The target was the bacterial flagellar basal body rod protein FlgG.

Target sequence: MSPSLFQVLNISSQDMNSRIADLSNSSNSLANINTTGYKTTRLNFQELLDGATRSGVKSSSSQVMNTQGKLQNTGILSDVAINGEGFFTVTLPDGKPAYTRDGSFLLDENKKLLNGSGYPITFQGTIPPTATEVTIDQNGTIHALVEDAWVTAGTIQLTRFTNPGGLTNIGSNLWSESFNSGKPQTGAPGTINFGILVPGTLESSNVNMADEMTHMIVIQRSFQMASKAFQTTADMIDSAIRLRKV

Starting minibinder sequence: SMKEELIKLIKEYISVSQMAIDFNQILIDVFSKLDDSYKEDVKQFKADKKEHESNKKKYEKLLKKVEAL

A model of the two together, with the target as the first chain:
Amino acid sequence: MSPSLFQVLNISSQDMNSRIADLSNSSNSLANINTTGYKTTRLNFQELLDGATRSGVKSSSSQVMNTQGKLQNTGILSDVAINGEGFFTVTLPDGKPAYTRDGSFLLDENKKLLNGSGYPITFQGTIPPTATEVTIDQNGTIHALVEDAWVTAGTIQLTRFTNPGGLTNIGSNLWSESFNSGKPQTGAPGTINFGILVPGTLESSNVNMADEMTHMIVIQRSFQMASKAFQTTADMIDSAIRLRKV
Amino acid sequence: SMKEELIKLIKEYISVSQMAIDFNQILIDVFSKLDDSYKEDVKQFKADKKEHESNKKKYEKLLKKVEAL
């Protein structure tokens, strides 16, 4: 039996669990291909490619891939995208900030400005209780329509990080500060180090369907090849047991 | 002992078979939500899942044979 075939036959359950985690990450990315502002994650396993190691030790880290998604004009007044660096800030129920690229904002019954996941966006000012519509301009100024007149209701500042790849994915299309991301830095859209806002526009997910599906199929093929080798070995063991019975 | 090493190996095969069952189920769930261009791939993933289920049962029977030695 060749060394490479022998290594396939001795694949540990730890190595297989790492491959399942990698598949699950690709599946989650595909599930979010239509999620506004979604950013893919790369898993980093120390021994992902080593199926023969005795230790089977893995350490995992995730890195957010912050490549700009395609901008798509929706024509909706309350939609806005970031072109360039920065994140919108939302307030979680515990009062802590979280960050997103999803600019599909919605004005609720209580005149709170919510993101697509239902969390209040962080801005300076107050939406008038009589407002019927809102827009956000390229400078981050929030305008509200009150009795057929547009009034200034507040301003949005963007947040950036020295290392946005170090942000932690906390679900619901939100990211949080981590030790590796650096401290949040705020600034007005269009100023140095901050992108501009593009009104009436949303940022698409940066998931590449073809890449994710190819990755899944490669992993599946590897499992099928290993399974076939295991079946052959099991057949030989069963045959050896039968030959000893007289 | 030889018997103990064989039992360990067959238990690994059972574990890998279960992982392959779960693996194909993830593929079925993902690709079934896409358009009809992946219909044949989904059929293949379902067939592969059934094969792994059969293999798992085969290895479980083999384990009992080896344990009885």
């Amino acid at each position: 039996m060749s060394p490479s075939l022998f290594q396939v036959l001795n694949i540990s359950s730890q190595d297989m669990n790492s491959r399942i985690a990698d598949l699950s990450n690709s599946s989650n990315s595909l599930a979010n291909i239509n999620t506004t502002g979604y950013k893919t994650t790369r898993l980093n396993f120390q021994e992902l490619l080593d199926g023969a190691t005795r230790s089977g030790v893995k350490s995992s880290s995730s890195q957010v891939m912050n490549t700009q998604g395609k901008l798509q004009n929706t024509g909706i007044l309350s939609d806005v995208a970031i072109n360039g660096e920065g994140f919108f800030t939302v307030t979680l129920p515990d009062g802590k900030p979280a960050y997103t690229r999803d600019g599909s904002f919605l004005l609720d019954e209580n005149k709170k400005l919510l993101n697509g996941s239902g969390y209040p966006i962080t801005f300076q000012g107050t939406i008038p209780p009589t407002a019927t519509e809102v827009t956000i301009d390229q400078n981050g100024t929030i305008h509200a329509l009150v009795e057929d007149a547009w009034v200034t209701a507040g301003t949005i500042q963007l947040t950036r990080f020295t290392n946005p790849g170090g942000l932690t994915n906390i679900g619901s299309n939100l990211w949080s500060e981590s030790f590796n991301s650096g401290k949040p830095q705020t600034g007005a859209p269009g100023t140095i180090n901050f992108g501009i806002l593009v009104p009436g526009t949303l940022e698409s997910s940066n998931v590449n369907m073809a890449d994710e599906m190819t990755h899944m199929i490669v992993i599946q093929r590897s499992f099928q090849m290993a399974s076939k080798a295991f079946q052959t070995t099991a057949d030989m063991i069963d045959s050896a047991i039968r030959l000893r019975k007289v | 002992s030889m018997k103990e090493e064989l039992i360990k190996l067959i238990k690994e095969y059972i574990s890998v078979s279960q992982m392959a069952i779960d693996f194909n189920q993830i593929l079925i769930d993902v690709f079934s939500k896409l358009d009809d261009s992946y219909k044949e791939d989904v059929k293949q993933f379902k067939a592969d899942k059934k094969e792994h289920e059969s293999n798992k049962k085969k290895y479980e029977k083999l384990l009992k044979k080896v344990e009885a030695l």

Nothing was measured in the laboratory; every structure and effect described here is a computed prediction.

The first round tested F31H in the binder's first helix, where Phe31 had packed against target Met213. Predicted affinity decreased. The variant could not be placed reliably on the target, so no new contacts could be assigned, but a smaller, polar ring probably made a poorer partner for methionine.

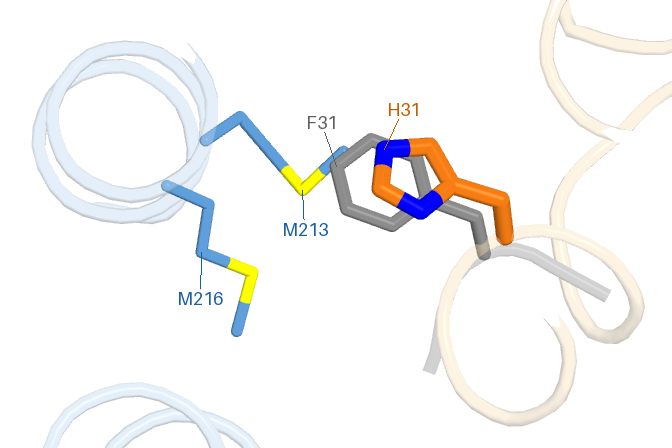
F31H beside target Met213 and Met216, with the old side chain in gray, the new one in orange and target residues in blue. Throughout, dashed lines are the polar contacts of just the one model drawn; some don't hold up in repeat predictions, and the text doesn't count them.

F45Q replaced a ring in the second helix that had rested on target Gln220. The variant scored below the parent sequence, still the starting design. Its binding position was also uncertain. A flexible amide may have been unable to replace the broad packing surface of phenylalanine.

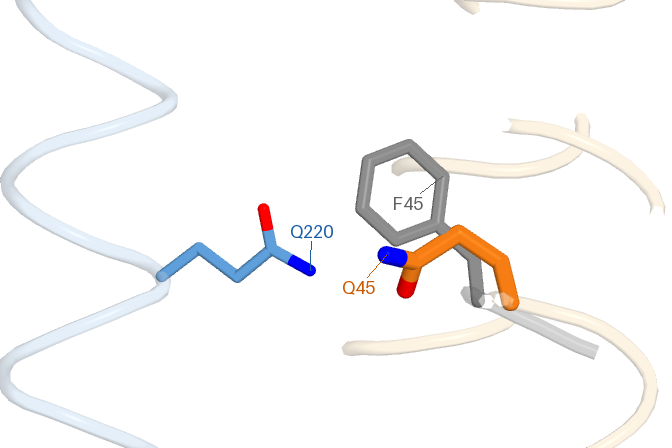
F45Q and target Gln220.

E12L changed a first-helix glutamate that had hydrogen-bonded to the backbone of target Ser13. Predicted affinity increased. Leu12 packed against target Phe6, Leu9 and Phe230, a hydrophobic patch that presumably suited it better than a carboxylate. Binder Leu6 also reached target Ile241, and binder Tyr13 gained hydrogen bonds, while the second helix lost those to target Gln220 and Gln224. E12L entered the parent sequence.

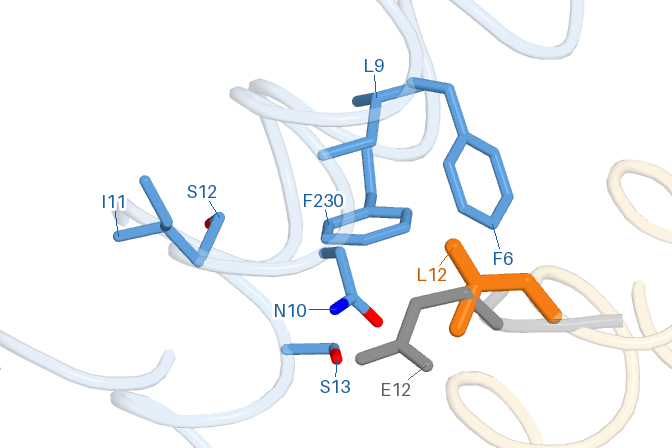
E12L with target Phe6, Leu9, Ser13 and Phe230.

In the second helix, L62Y replaced a leucine that by then lay against target Ile241. This variant was a better predicted binder and was carried forward. Tyr62 kept that packing and added a hydrogen bond to target Asp238. A ring tipped with a hydroxyl probably suited a site with adjacent nonpolar and acidic side chains.

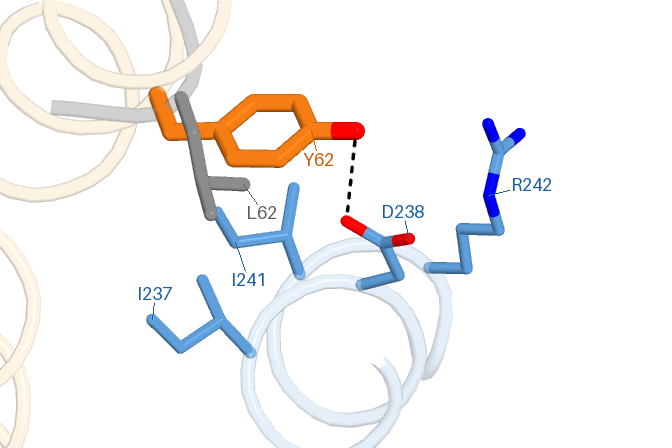
L62Y near target Asp238 and Ile241.

The next round combined V16I+M19F+Y62F. In the first helix, Val16 had touched target Met16 and Phe230, and Met19 had touched target Ser13, Asn17 and Ile20; Tyr62 had the contacts just described. Predicted affinity was far lower, and no dependable model of the complex emerged. Crowding at positions 16 and 19 or loss of the tyrosine hydroxyl could have contributed, but the effects were not separable.

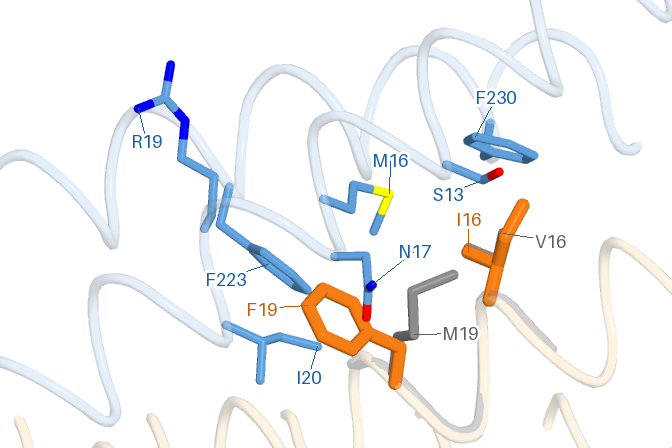
V16I and M19F, overlaid on the pose of the parent sequence, with target Met16, Asn17, Ile20 and Phe230.

L9D altered a first-helix leucine that had packed on target Ile237. The variant was inferior by the score. Asp9 touched only target Met1, suggesting that a short, charged side chain could not maintain the hydrophobic contact with isoleucine.

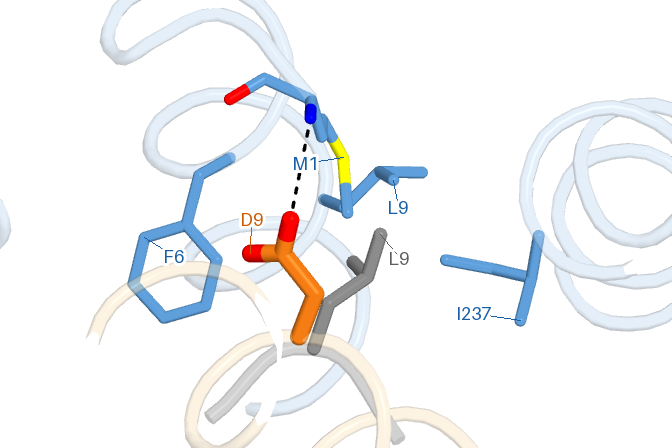
L9D with target Met1 and Ile237.

M2L+Y13R+L27N changed three first-helix positions. Met2 had made no persistent target contact. Tyr13 had packed on target Phe230, Ala234 and Ile237 and hydrogen-bonded to the backbone of the first two, while Leu27 had touched target Leu23 and Gln220. The combination scored above the parent sequence and replaced it. Leu2 packed against target Arg244, and Asn27 hydrogen-bonded to target Gln220. Arg13 kept both interactions with target Ala234 and formed a salt bridge with Asp235. Better matching of polar partners was a plausible explanation, although no single substitution could be credited.

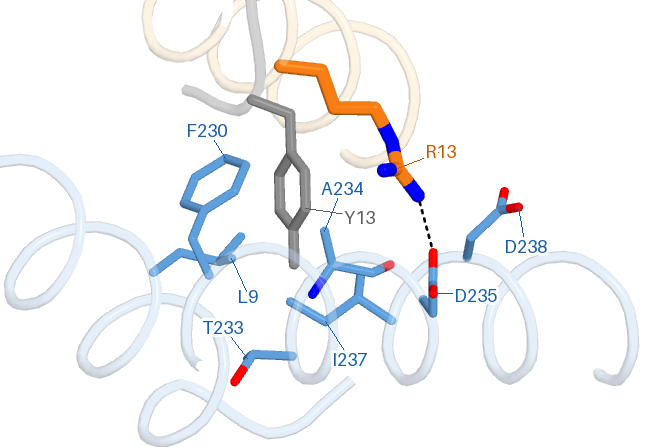
Y13R with target Phe230, Ala234, Asp235 and Ile237.

L9R was tested next, at a point when binder Leu9 lay against target Ala234, Ile237 and Asp238. Predicted affinity decreased sharply. Arg9 retained only the Ile237 contact, and binder Leu2, Glu5 and Leu6 lost their packing, although binder Arg13 gained a salt bridge to target Asp238. With both charges having fared poorly, the site appeared to need a compact nonpolar residue despite the nearby acid.

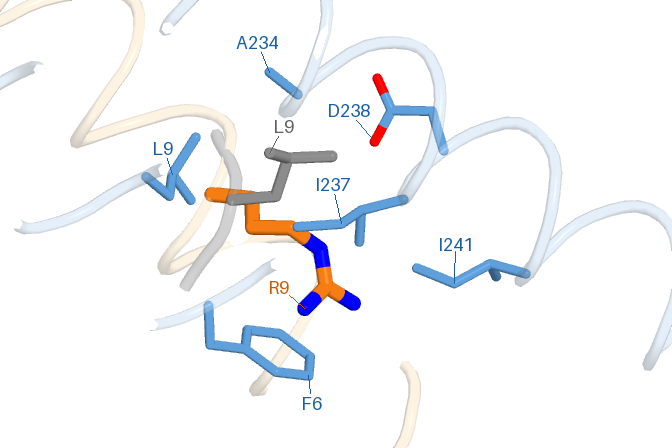
L9R among target Ala234, Ile237, Asp238 and Ile241.

The following round introduced K8N+L12M+F23Y along the first helix. Lys8 had touched target Phe6, and Leu12 target Phe6, Leu9 and Phe230. Phe23 had sat among target Arg19, Ile20, Leu23, Ile219, Gln220 and Phe223. Predicted affinity was essentially unchanged, and the parent sequence was retained. Asn8 only grazed Phe6, Met12 exchanged Phe6 for target Asn10, and Tyr23 kept Leu23, Gln220 and Phe223. Preserving a nonpolar chain at position 12 and a ring at 23 may have sufficed, though opposing effects could have cancelled.

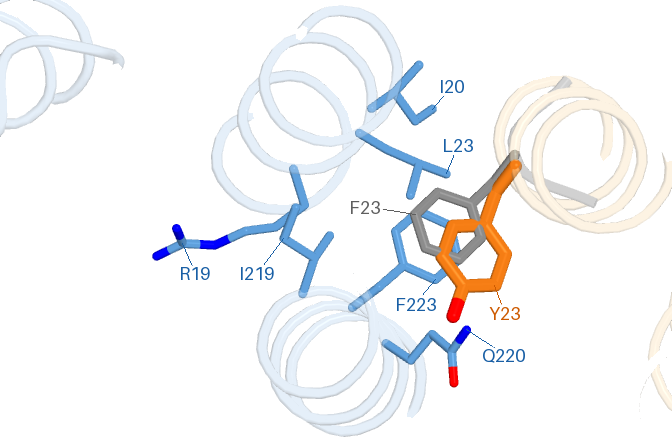
F23Y with target Ile20, Leu23, Gln220 and Phe223.

E5G+L9M+F45K replaced binder residues that had packed, respectively, on target Met1, on the Ala234, Ile237 and Asp238 cluster, and on Gln220. The variant was a much poorer predicted binder. Gly5 had no lasting contact, Met9 held Ala234 and Ile237 but not Asp238, and Lys45 scarcely reached Gln220. Reduced packing at all three sites, and glycine's tendency to destabilize helices, were possible causes.

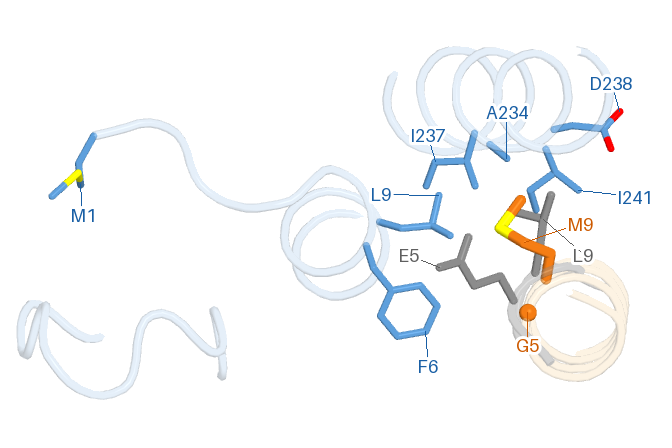
E5G and L9M near target Met1, Ala234, Ile237 and Asp238.

F23M+F31W+F45S exchanged three binder phenylalanines: Phe23 in its site around target Leu23 and Phe223, Phe31 on target Met213, and Phe45 on target Gln220. It scored far below the parent sequence. Met23 lost Ile219 and Gln220, Ser45 no longer held the target, and binder Asn27 lost its packing on Gln220. Trp31 kept Met213 and added target Ile217. Thinner packing around Gln220 may have been responsible, consistent with F45Q, but the individual contributions remained unresolved.

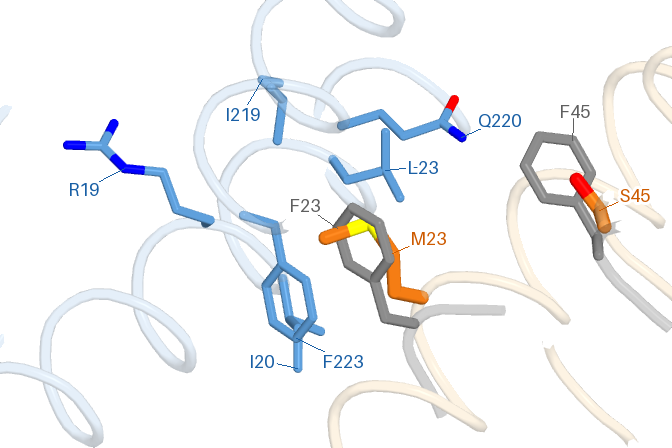
F23M and F45S with target Leu23, Ile219, Gln220 and Phe223.

L12K returned to the binder leucine lying on target Phe6, Leu9 and Phe230. Predicted affinity stayed about level, and the substitution was not adopted. Lys12 lost Phe6 but still packed on Leu9 and Phe230, and it hydrogen-bonded to target Asn10. Its long aliphatic stem probably stood in for leucine, as methionine seemed to do and the shorter stem of the original glutamate had not.

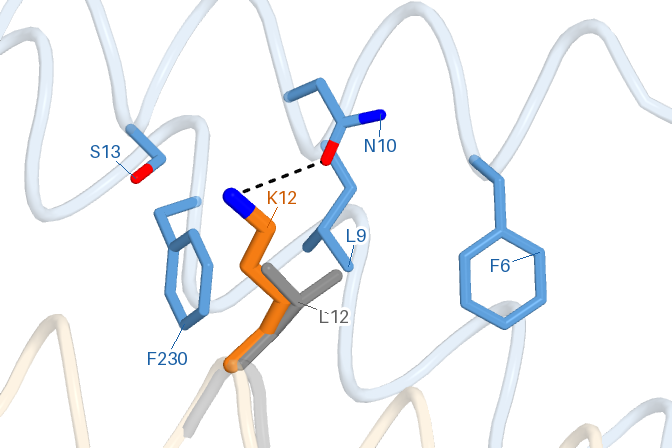
L12K with target Phe6, Leu9, Asn10 and Phe230.

L6K, early in the first helix, replaced a leucine in contact with target Ile241. The variant scored on a par with the parent sequence, which was kept. Lys6 made only marginal contact with Ile241, while binder Arg13 gained a salt bridge to target Asp238. Either the leucine contributed little or the new bridge offset its loss.

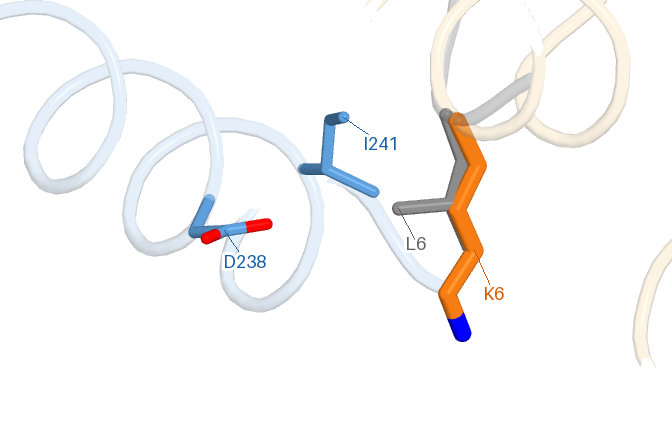
L6K beside target Asp238 and Ile241.

F23D exchanged the binder ring that had spanned two target helices, from Arg19, Ile20 and Leu23 to Ile219, Gln220 and Phe223. Predicted affinity was lower. Asp23 reached only Leu23 and Phe223, and binder Asn27 again lost its packing on Gln220. Binder Met19 picked up target Met16 and Phe223, but this apparently did not compensate for a small, charged residue in a largely hydrophobic site.

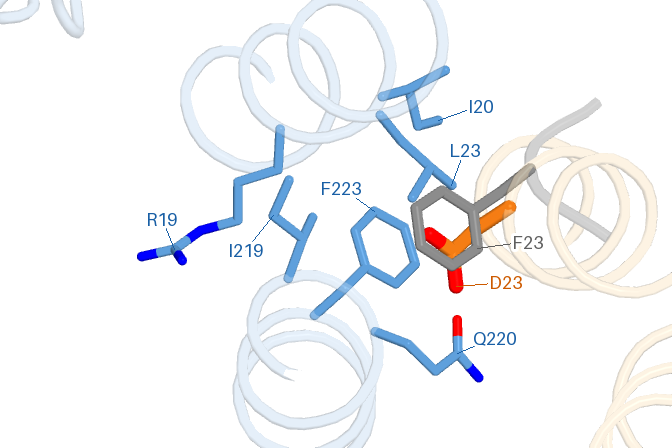
F23D with target Arg19, Ile20, Leu23, Ile219, Gln220 and Phe223.

R13F replaced the binder arginine that had packed on target Ala234, hydrogen-bonded to its backbone and paired with Asp235. The variant was markedly inferior by the score. Phe13 packed on target Phe230, Ala234 and Ile237 but made neither polar interaction, and binder Leu2, Glu5 and Leu9 each lost a contact. Both arginine and the earlier tyrosine could donate a hydrogen bond here, which suggested that packing alone was insufficient.

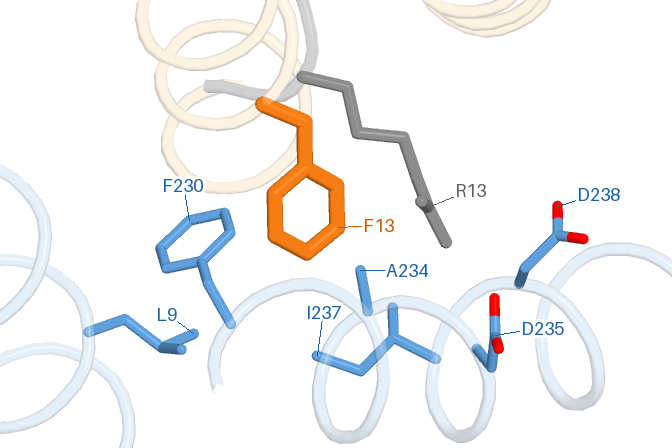
R13F with target Phe230, Ala234, Asp235 and Ile237.

The best design overall carried M2L+E12L+Y13R+L27N+L62Y. Its predicted affinity was far higher than that of the starting design, and its interface was modelled with confidence.

Final sequence: SLKEELIKLIKLRISVSQMAIDFNQINIDVFSKLDDSYKEDVKQFKADKKEHESNKKKYEKYLKKVEAL

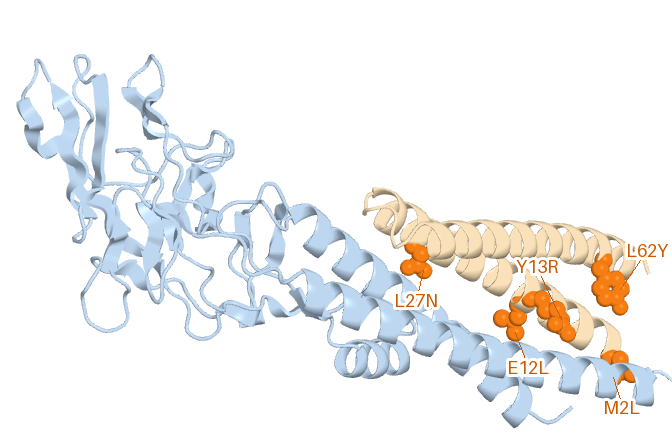
The final complex, with the target in pale blue, the binder in pale orange and side chains that differ from the start as orange spheres.

Overall, the predictions favored an interface carried mainly by the binder's first helix. They favored leucine at position 9 against target Ala234 and Ile237, and a side chain with a substantial aliphatic portion at 12 against target Leu9 and Phe230. Position 13 was best served by a hydrogen-bond donor, with arginine also reaching target Asp235. Aromatic rings were preferred at 23, between target Leu23 and Phe223, at 31, on target Met213, and at 45, on target Gln220. Leu2 and Asn27 were supported only as part of a combination. Tyr62 raised predicted affinity when introduced but was not among the final contacts, leaving its lasting role uncertain.

The predictions tolerated lysine at binder positions 6 and 12. They disfavored either charge at 9, an acid at 12 or 23, phenylalanine at 13, and polar replacements for the rings at 31 and 45. Enlarging positions 16 and 19 was also unfavorable, though it was tested only together with Y62F.